The target is KilA-N domain-containing protein 313L.

Target sequence: MDTSAFIDVCYEQIKDHYWYGSLGDFKLIINRNTGRFNATKLCNDGGKVFENWYRNKKTKKLIEYYRHHNNDFIEMKKENKDDIDTPIISGTYLPEELILSLALWISQDIFDRFYKIVRSYFV

Starting antibody Fv, with VH and VL each numbered sequentially: VH: QVQLVESGGGVVQPGRSLRLSCAASGFTLSLYSTHWIRQSPGKGLEWVAIILFMLDFTYYADSVKGRFTISRDNSKNTLYLQMNSLRAEDTAVYYCAKNKNAFSLLYFYLDVWGQGTTVTVSS VL: DIQMTQSPSTLSTSVGDRVTITCRASQSIRKHLAWYQQKPGKAPKLLIYKASSLESGVPSRFSGSGSGTEFTLTISSLQPDDFATYYCQQAYRGLTFGQGTKLEIK

Every structure and binding outcome here comes from computation rather than experiment.

Problem. The starting design, our first reference, has no reliable pose on the target, so its contacts are unknown. Would VH I50N/VL R30S leave it binding any differently?

Solution. Yes, more weakly, the prediction says, and the reference stays. The variant cannot be placed reliably either, so no contact explains the loss.

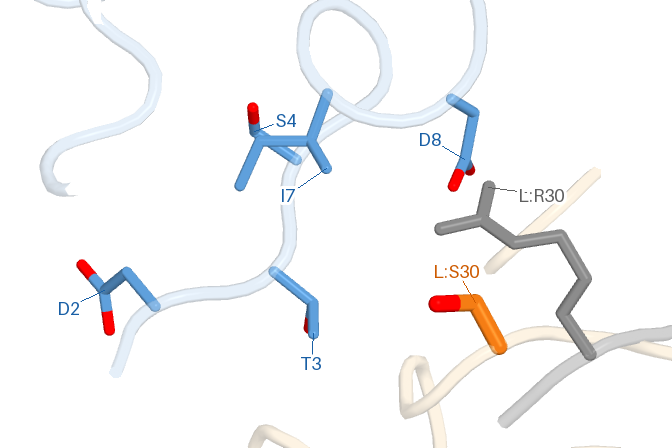
VL R30S near target S4, I7 and D8, with the old side chain gray, the new one orange and target residues blue. Only one of the repeated predictions is pictured each time, with dashes for its possible hydrogen bonds; some don't hold up in repeat predictions, and the text doesn't count them.

Problem. How is the thermodynamic favorability of binding affected by VH F57N/Y107F? Neither original residue has a known partner.

Solution. It is predicted to go down, and both mutations are dropped. With the pose still unsettled, we cannot say why.

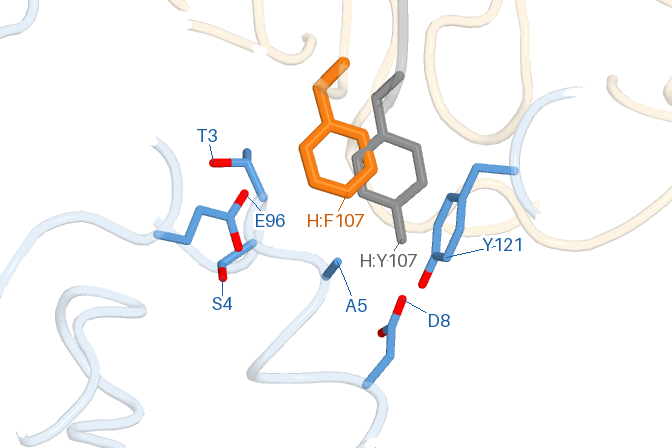
VH Y107F near target S4, A5 and Y121.

Problem. Still without contacts to guide you, indicate whether VH N101K/VL R93K, in the two CDR3 loops, raises, lowers or preserves binding.

Solution. It raises predicted binding and becomes the reference. A pose now emerges: VH K101 forms salt bridges with target D72 and E97 and rests against target N70, while VL K93 lies against target Y121. A positive charge plausibly suits that acidic patch, though neither mutation is tested alone.

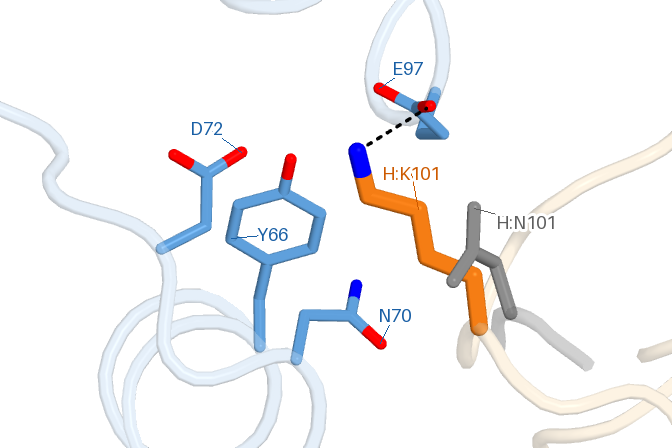
VH N101K near target N70, D72 and E97.

Problem. VL H32, in CDR-L1, sits against target T3. Would VL H32R make the antibody bind any differently from the reference?

Solution. Yes, it is predicted to bind more strongly, and we carry the mutation forward. The arginine forms a salt bridge with target D8 and a hydrogen bond to the backbone of target S4. Its reach and dependable positive charge probably serve better here than the shorter, mostly neutral histidine.

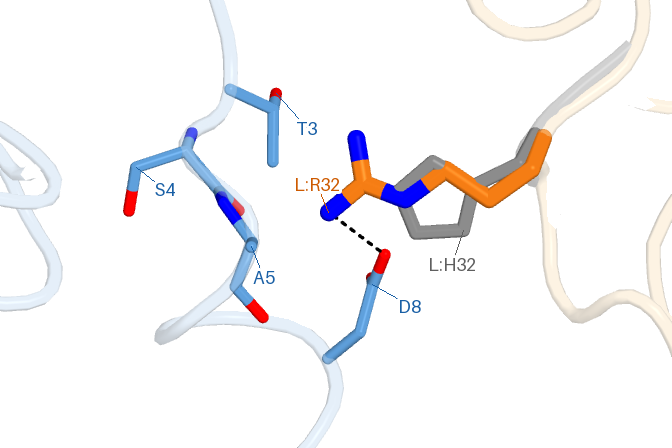
VL H32R near target T3, S4 and D8, with the old binder laid onto the new pose.

Problem. VL R32 now holds target S4 and D8, and nearby VL R30 grazes the same aspartate. What does VL R30S/R32Y do to the favorability of binding?

Solution. It falls sharply in the prediction, so the reference stands. VL Y32 hydrogen-bonds to target D8, but the salt bridge is gone and VL S30 has no steady partner. Removing two positive charges beside an acidic stretch is a likely cause, although CDR-H3 also loses contacts with target N70 and V118.

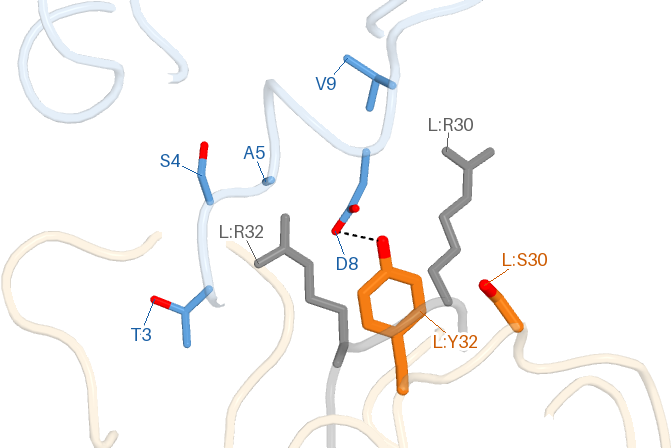
VL R30S/R32Y near target T3, S4 and D8.

Problem. VH F103, in CDR-H3, nestles among target L62, Y65, Y66, E97 and L98. Does VH F103D raise, lower or preserve binding?

Solution. It greatly lowers predicted binding and is discarded. The aspartate only brushes target E96 and E97, the pose shifts, and VH K101 loses its salt bridge to target E97. The mutation probably costs twice, stripping a ring from a largely hydrophobic patch and bringing negative charge toward glutamates.

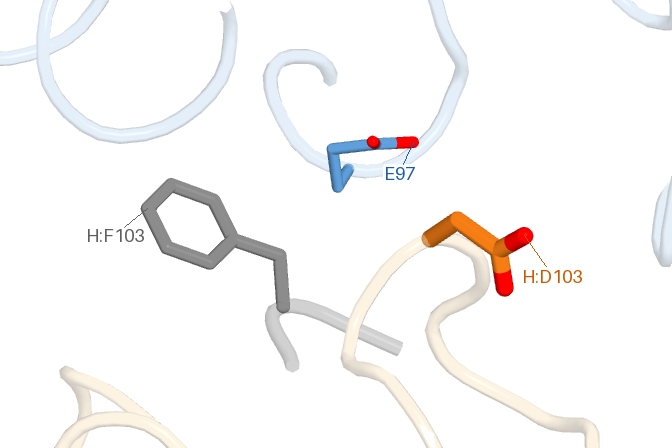
VH F103D near target E97, with the old binder laid onto the new pose.

Problem. The backbone of VH A102 hydrogen-bonds to target N70, and VL R30 lightly touches target D8. Would VH A102L/VL R30T change how the antibody binds?

Solution. Yes, it is expected to bind more weakly, and we keep the reference. The leucine leans on target H69 and N70 without that hydrogen bond, and the threonine finds no lasting contact. VH L31 also leaves target H69. Extra bulk may unsettle CDR-H3, but the missing arginine could matter too.

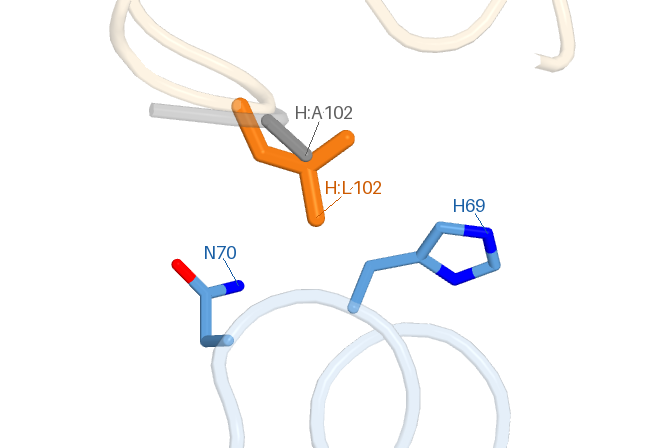
VH A102L near target H69 and N70.

Problem. VL G94, in CDR-L3, shares a backbone-to-backbone hydrogen bond with target Y121. How does VL G94W affect the favorability of binding?

Solution. Computed favorability drops steeply, so the glycine stays. The variant has no trustworthy pose to inspect, but such a close approach of two backbones plausibly leaves no room for tryptophan.

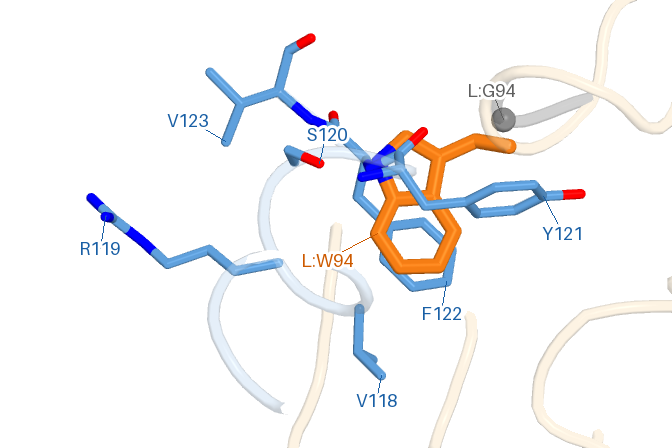
VL G94W near target Y121 and F122, with the variant laid onto the earlier design's pose.

Problem. In CDR-H3, VH Y107 lies against target A5 and Y121, and VH F108 against target F122. Indicate whether VH Y107F/F108M raises, lowers or preserves binding.

Solution. It roughly preserves predicted binding, and the reference is unchanged. VH F107 meets target S4 and A5, while VH M108 keeps the contact with target F122. Nonpolar side chains of similar size seem acceptable here, unless the two effects cancel.

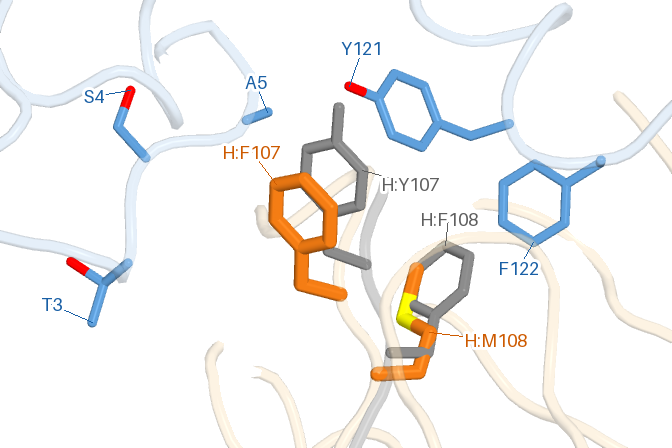
VH Y107F/F108M near target A5, Y121 and F122.

Problem. VH S104 just reaches target E97, while VH Y107 rests on target A5 and Y121. Would VH S104D/Y107F bind any differently from the reference?

Solution. Yes, far more weakly by prediction, and the pair is set aside. No dependable pose remains. Repulsion between the new aspartate and target E97 is a reasonable suspect, since VH Y107F is tolerated in the previous pairing, but this trial does not isolate it.

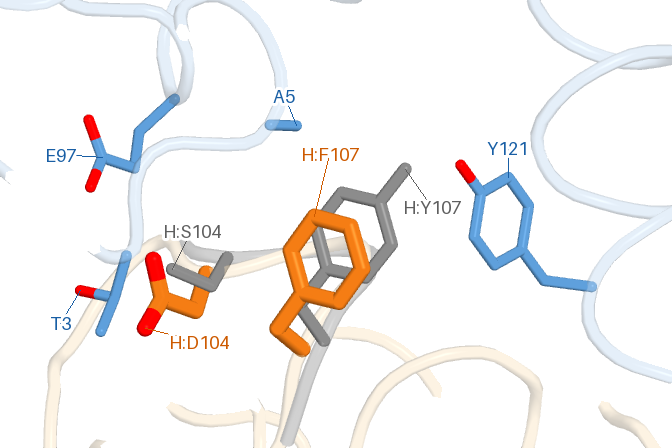
VH S104D/Y107F near target A5, E97 and Y121.

Problem. In CDR-H2, VH F57 touches target Y115, while VH Y59 hydrogen-bonds to that tyrosine and lies against target R119 and F122. How is the favorability of binding affected by VH F57I/Y59F?

Solution. It is predicted to go up, giving us a new reference. VH I57 contacts target F111 and Y115, and VH F59 spans target Y115, V118, R119 and F122. VH M54 and L55 also settle against target L62 and L100, respectively. Broader hydrophobic packing seems to outweigh the losses, which include the hydrogen bond to target Y115 and the one from VL R32 to target S4. The credit belongs to the pair.

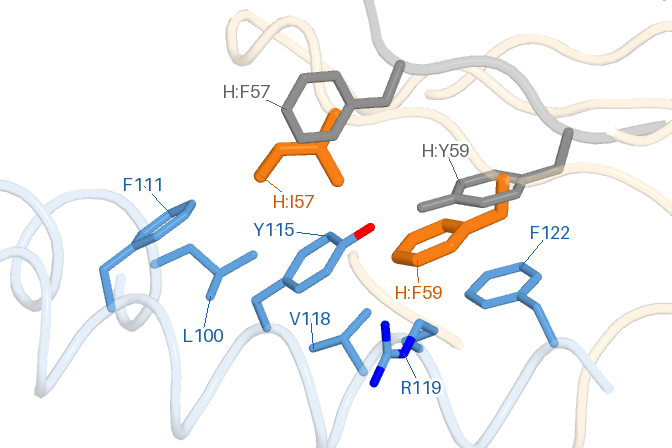
VH F57I/Y59F near target F111, Y115, V118, R119 and F122.

Problem. VH S104 still makes only glancing contact with target E97. Does VH S104A raise, lower or preserve binding?

Solution. It lowers modelled binding, so we retain serine. The alanine has no steady partner, VH L106 leaves target A5, and VL Y92 loses its hydrogen bond to target D8, although CDR-H3 gains contacts with target Y121. The serine's own contact hardly explains this; perhaps its hydroxyl helps shape the loop.

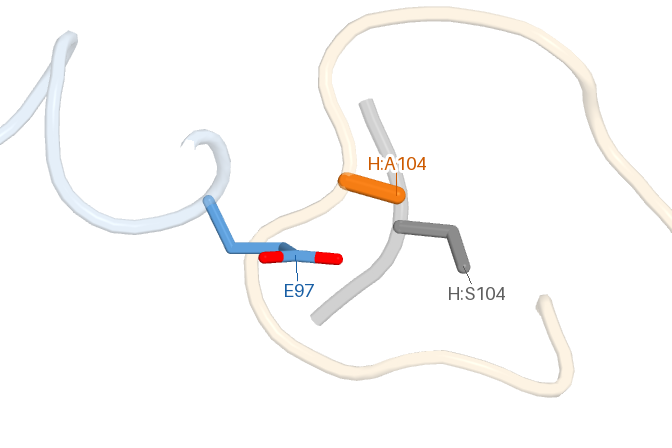
VH S104A near target E97.

Problem. VH F103 now sits against target Y65, Y66 and E97, and VH L105 against target E97 and L100. Would VH F103V/L105F leave binding any different?

Solution. Yes, predicted binding is weaker, and neither mutation is kept. The valine reaches target L62 and Y66, while VH F105 spreads over target F6, E97, I99, L100 and V118. That wider contact may fail to repay the loss of the ring at VH 103, though we cannot separate the effects.

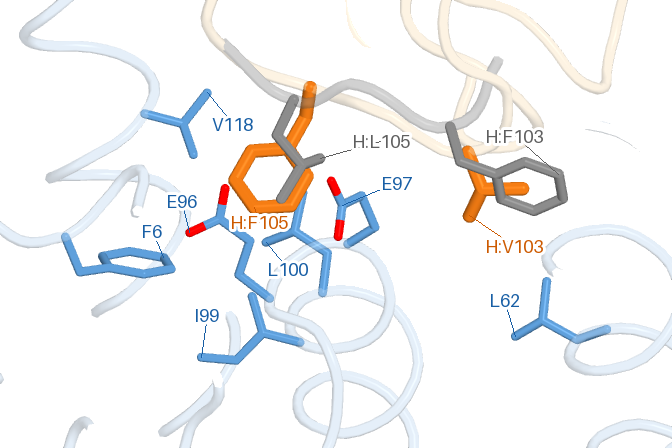
VH F103V/L105F near target F6, L62, E97 and L100.

Problem. VH M54, in CDR-H2, rests on target L62. What happens to the favorability of binding with VH M54Q?

Solution. It goes far down in the computation, and methionine stays. Glutamine only skims target L62, and contacts with target A5, D8 and H69 are lost elsewhere. The two side chains are similar in length, so the likely trouble is a polar amide facing a hydrophobic surface.

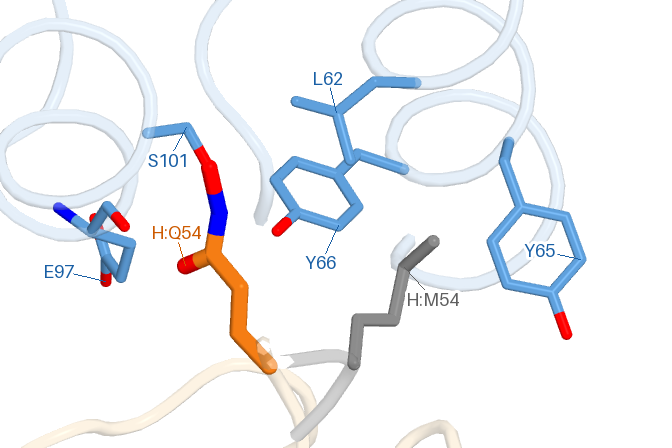
VH M54Q near target L62, Y65 and Y66.

Problem. VH L55 lies against target L100, and VL R30 now against target I7. Say whether VH L55Q/VL R30F raises, lowers or preserves binding.

Solution. It lowers predicted binding severely, leaving the reference in place. The glutamine merely grazes target L104, as the phenylalanine does target T3 and D8, and VH K65 comes close to the likewise positive target R119. Lost packing at either site, and that repulsion, could all contribute.

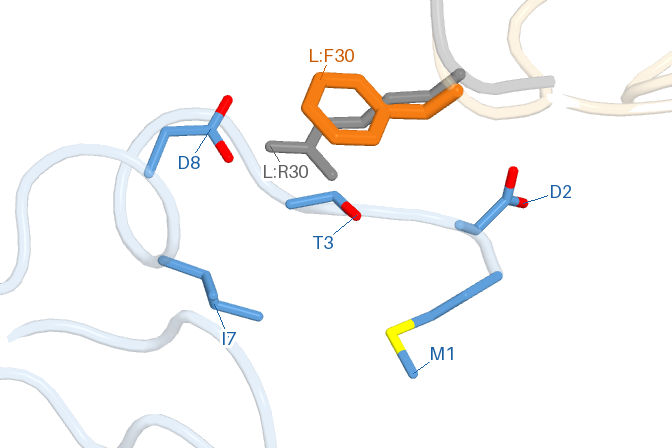
VL R30F near target T3, I7 and D8.

Problem. VH Y107 rests on target A5 and hydrogen-bonds to its backbone, while VL G94 pairs with the backbone of target Y121. Would VH Y107W/VL G94L bind differently from the reference?

Solution. Yes, it is predicted to bind much more weakly and is dropped. The tryptophan scarcely reaches target T3. The leucine touches target F122 but loses the backbone bond, and framework residue VH W47 parts from target F122. Crowding at VL 94 would fit both replacements tried there, although VH Y107W may add to the cost.

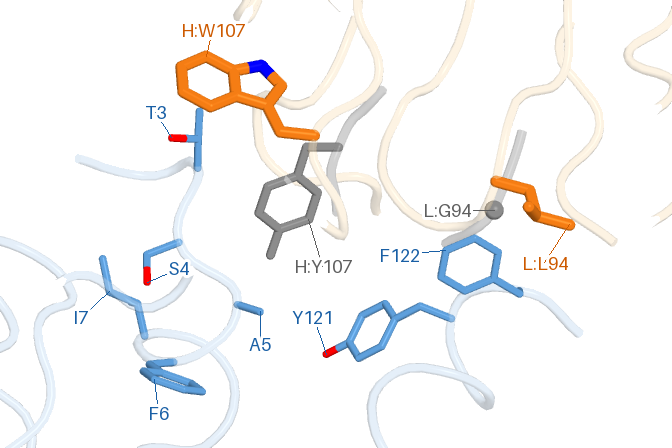
VH Y107W/VL G94L near target T3, A5, Y121 and F122.

Problem. VH F103 contacts target Y65, Y66 and E97, and VL Y92, in CDR-L3, hydrogen-bonds to target D8. How does VH F103V/VL Y92W affect the favorability of binding?

Solution. Predicted favorability falls a long way, and the reference holds. The valine keeps target Y66 and E97 but misses Y65, and the tryptophan lies against target D8 without the hydrogen bond. VH K65 again nears target R119. Reduced aromatic packing and a lost polar bond may both be responsible.

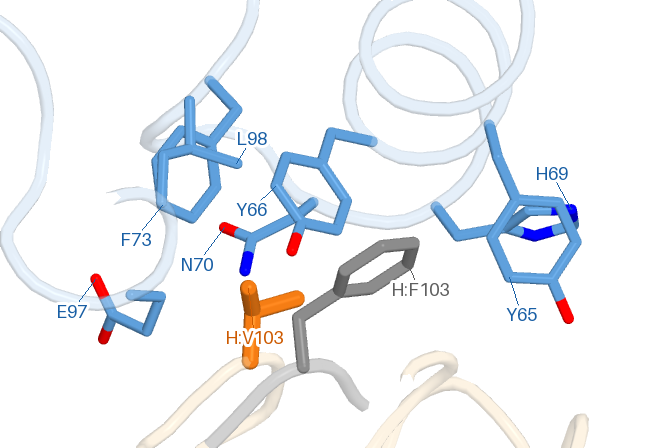
VH F103V near target Y65, Y66 and E97.

The best design overall carries VH F57I/Y59F/N101K and VL H32R/R93K. It is predicted to bind far better than the start, with moderate confidence in its modelled interface.

Final sequence: VH: QVQLVESGGGVVQPGRSLRLSCAASGFTLSLYSTHWIRQSPGKGLEWVAIILFMLDITFYADSVKGRFTISRDNSKNTLYLQMNSLRAEDTAVYYCAKNKKAFSLLYFYLDVWGQGTTVTVSS VL: DIQMTQSPSTLSTSVGDRVTITCRASQSIRKRLAWYQQKPGKAPKLLIYKASSLESGVPSRFSGSGSGTEFTLTISSLQPDDFATYYCQQAYKGLTFGQGTKLEIK

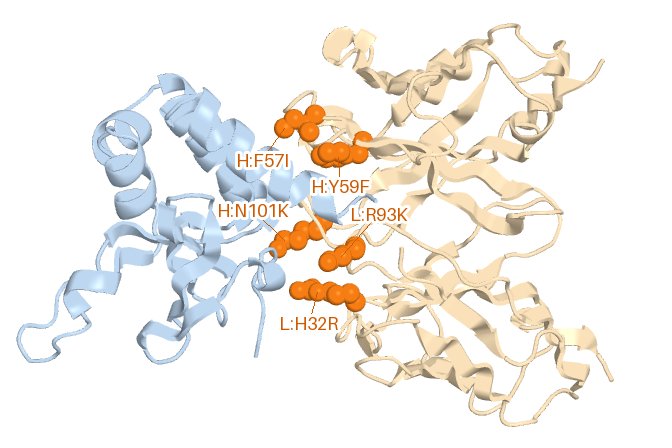
The whole final complex, with the target pale blue, the binder pale orange and side chains that differ from the start as orange spheres.

What, then, does this target want from a binder? The predictions favor broad hydrophobic cover of its helices: an aromatic ring at VH 103 against target Y65 and Y66, nonpolar VH M54 and L55 on target L62 and L100, and the VH I57 and F59 pair along target F111, Y115, V118 and F122. VH W47, I50 and F108 also gather around target F122.

Near the target's acids, they favor positive or hydrogen-bonding side chains: VH K101 and S104 by target E97, and VL Y92 by target D8. Arginine is preferred at VL 32, although its salt bridge to target D8 is not evident in the final model. At target Y121, they favor glycine at VL 94 for the backbone hydrogen bond, with VL K93 alongside.

The predictions argue against aspartate near target E97, glutamine on the hydrophobic face of CDR-H2, a smaller residue at VH 103 and bulk at VL 94. Every replacement of VL R30 also loses, though always in company with another mutation. Even a residue with little contact, such as VH S104, can be worth keeping.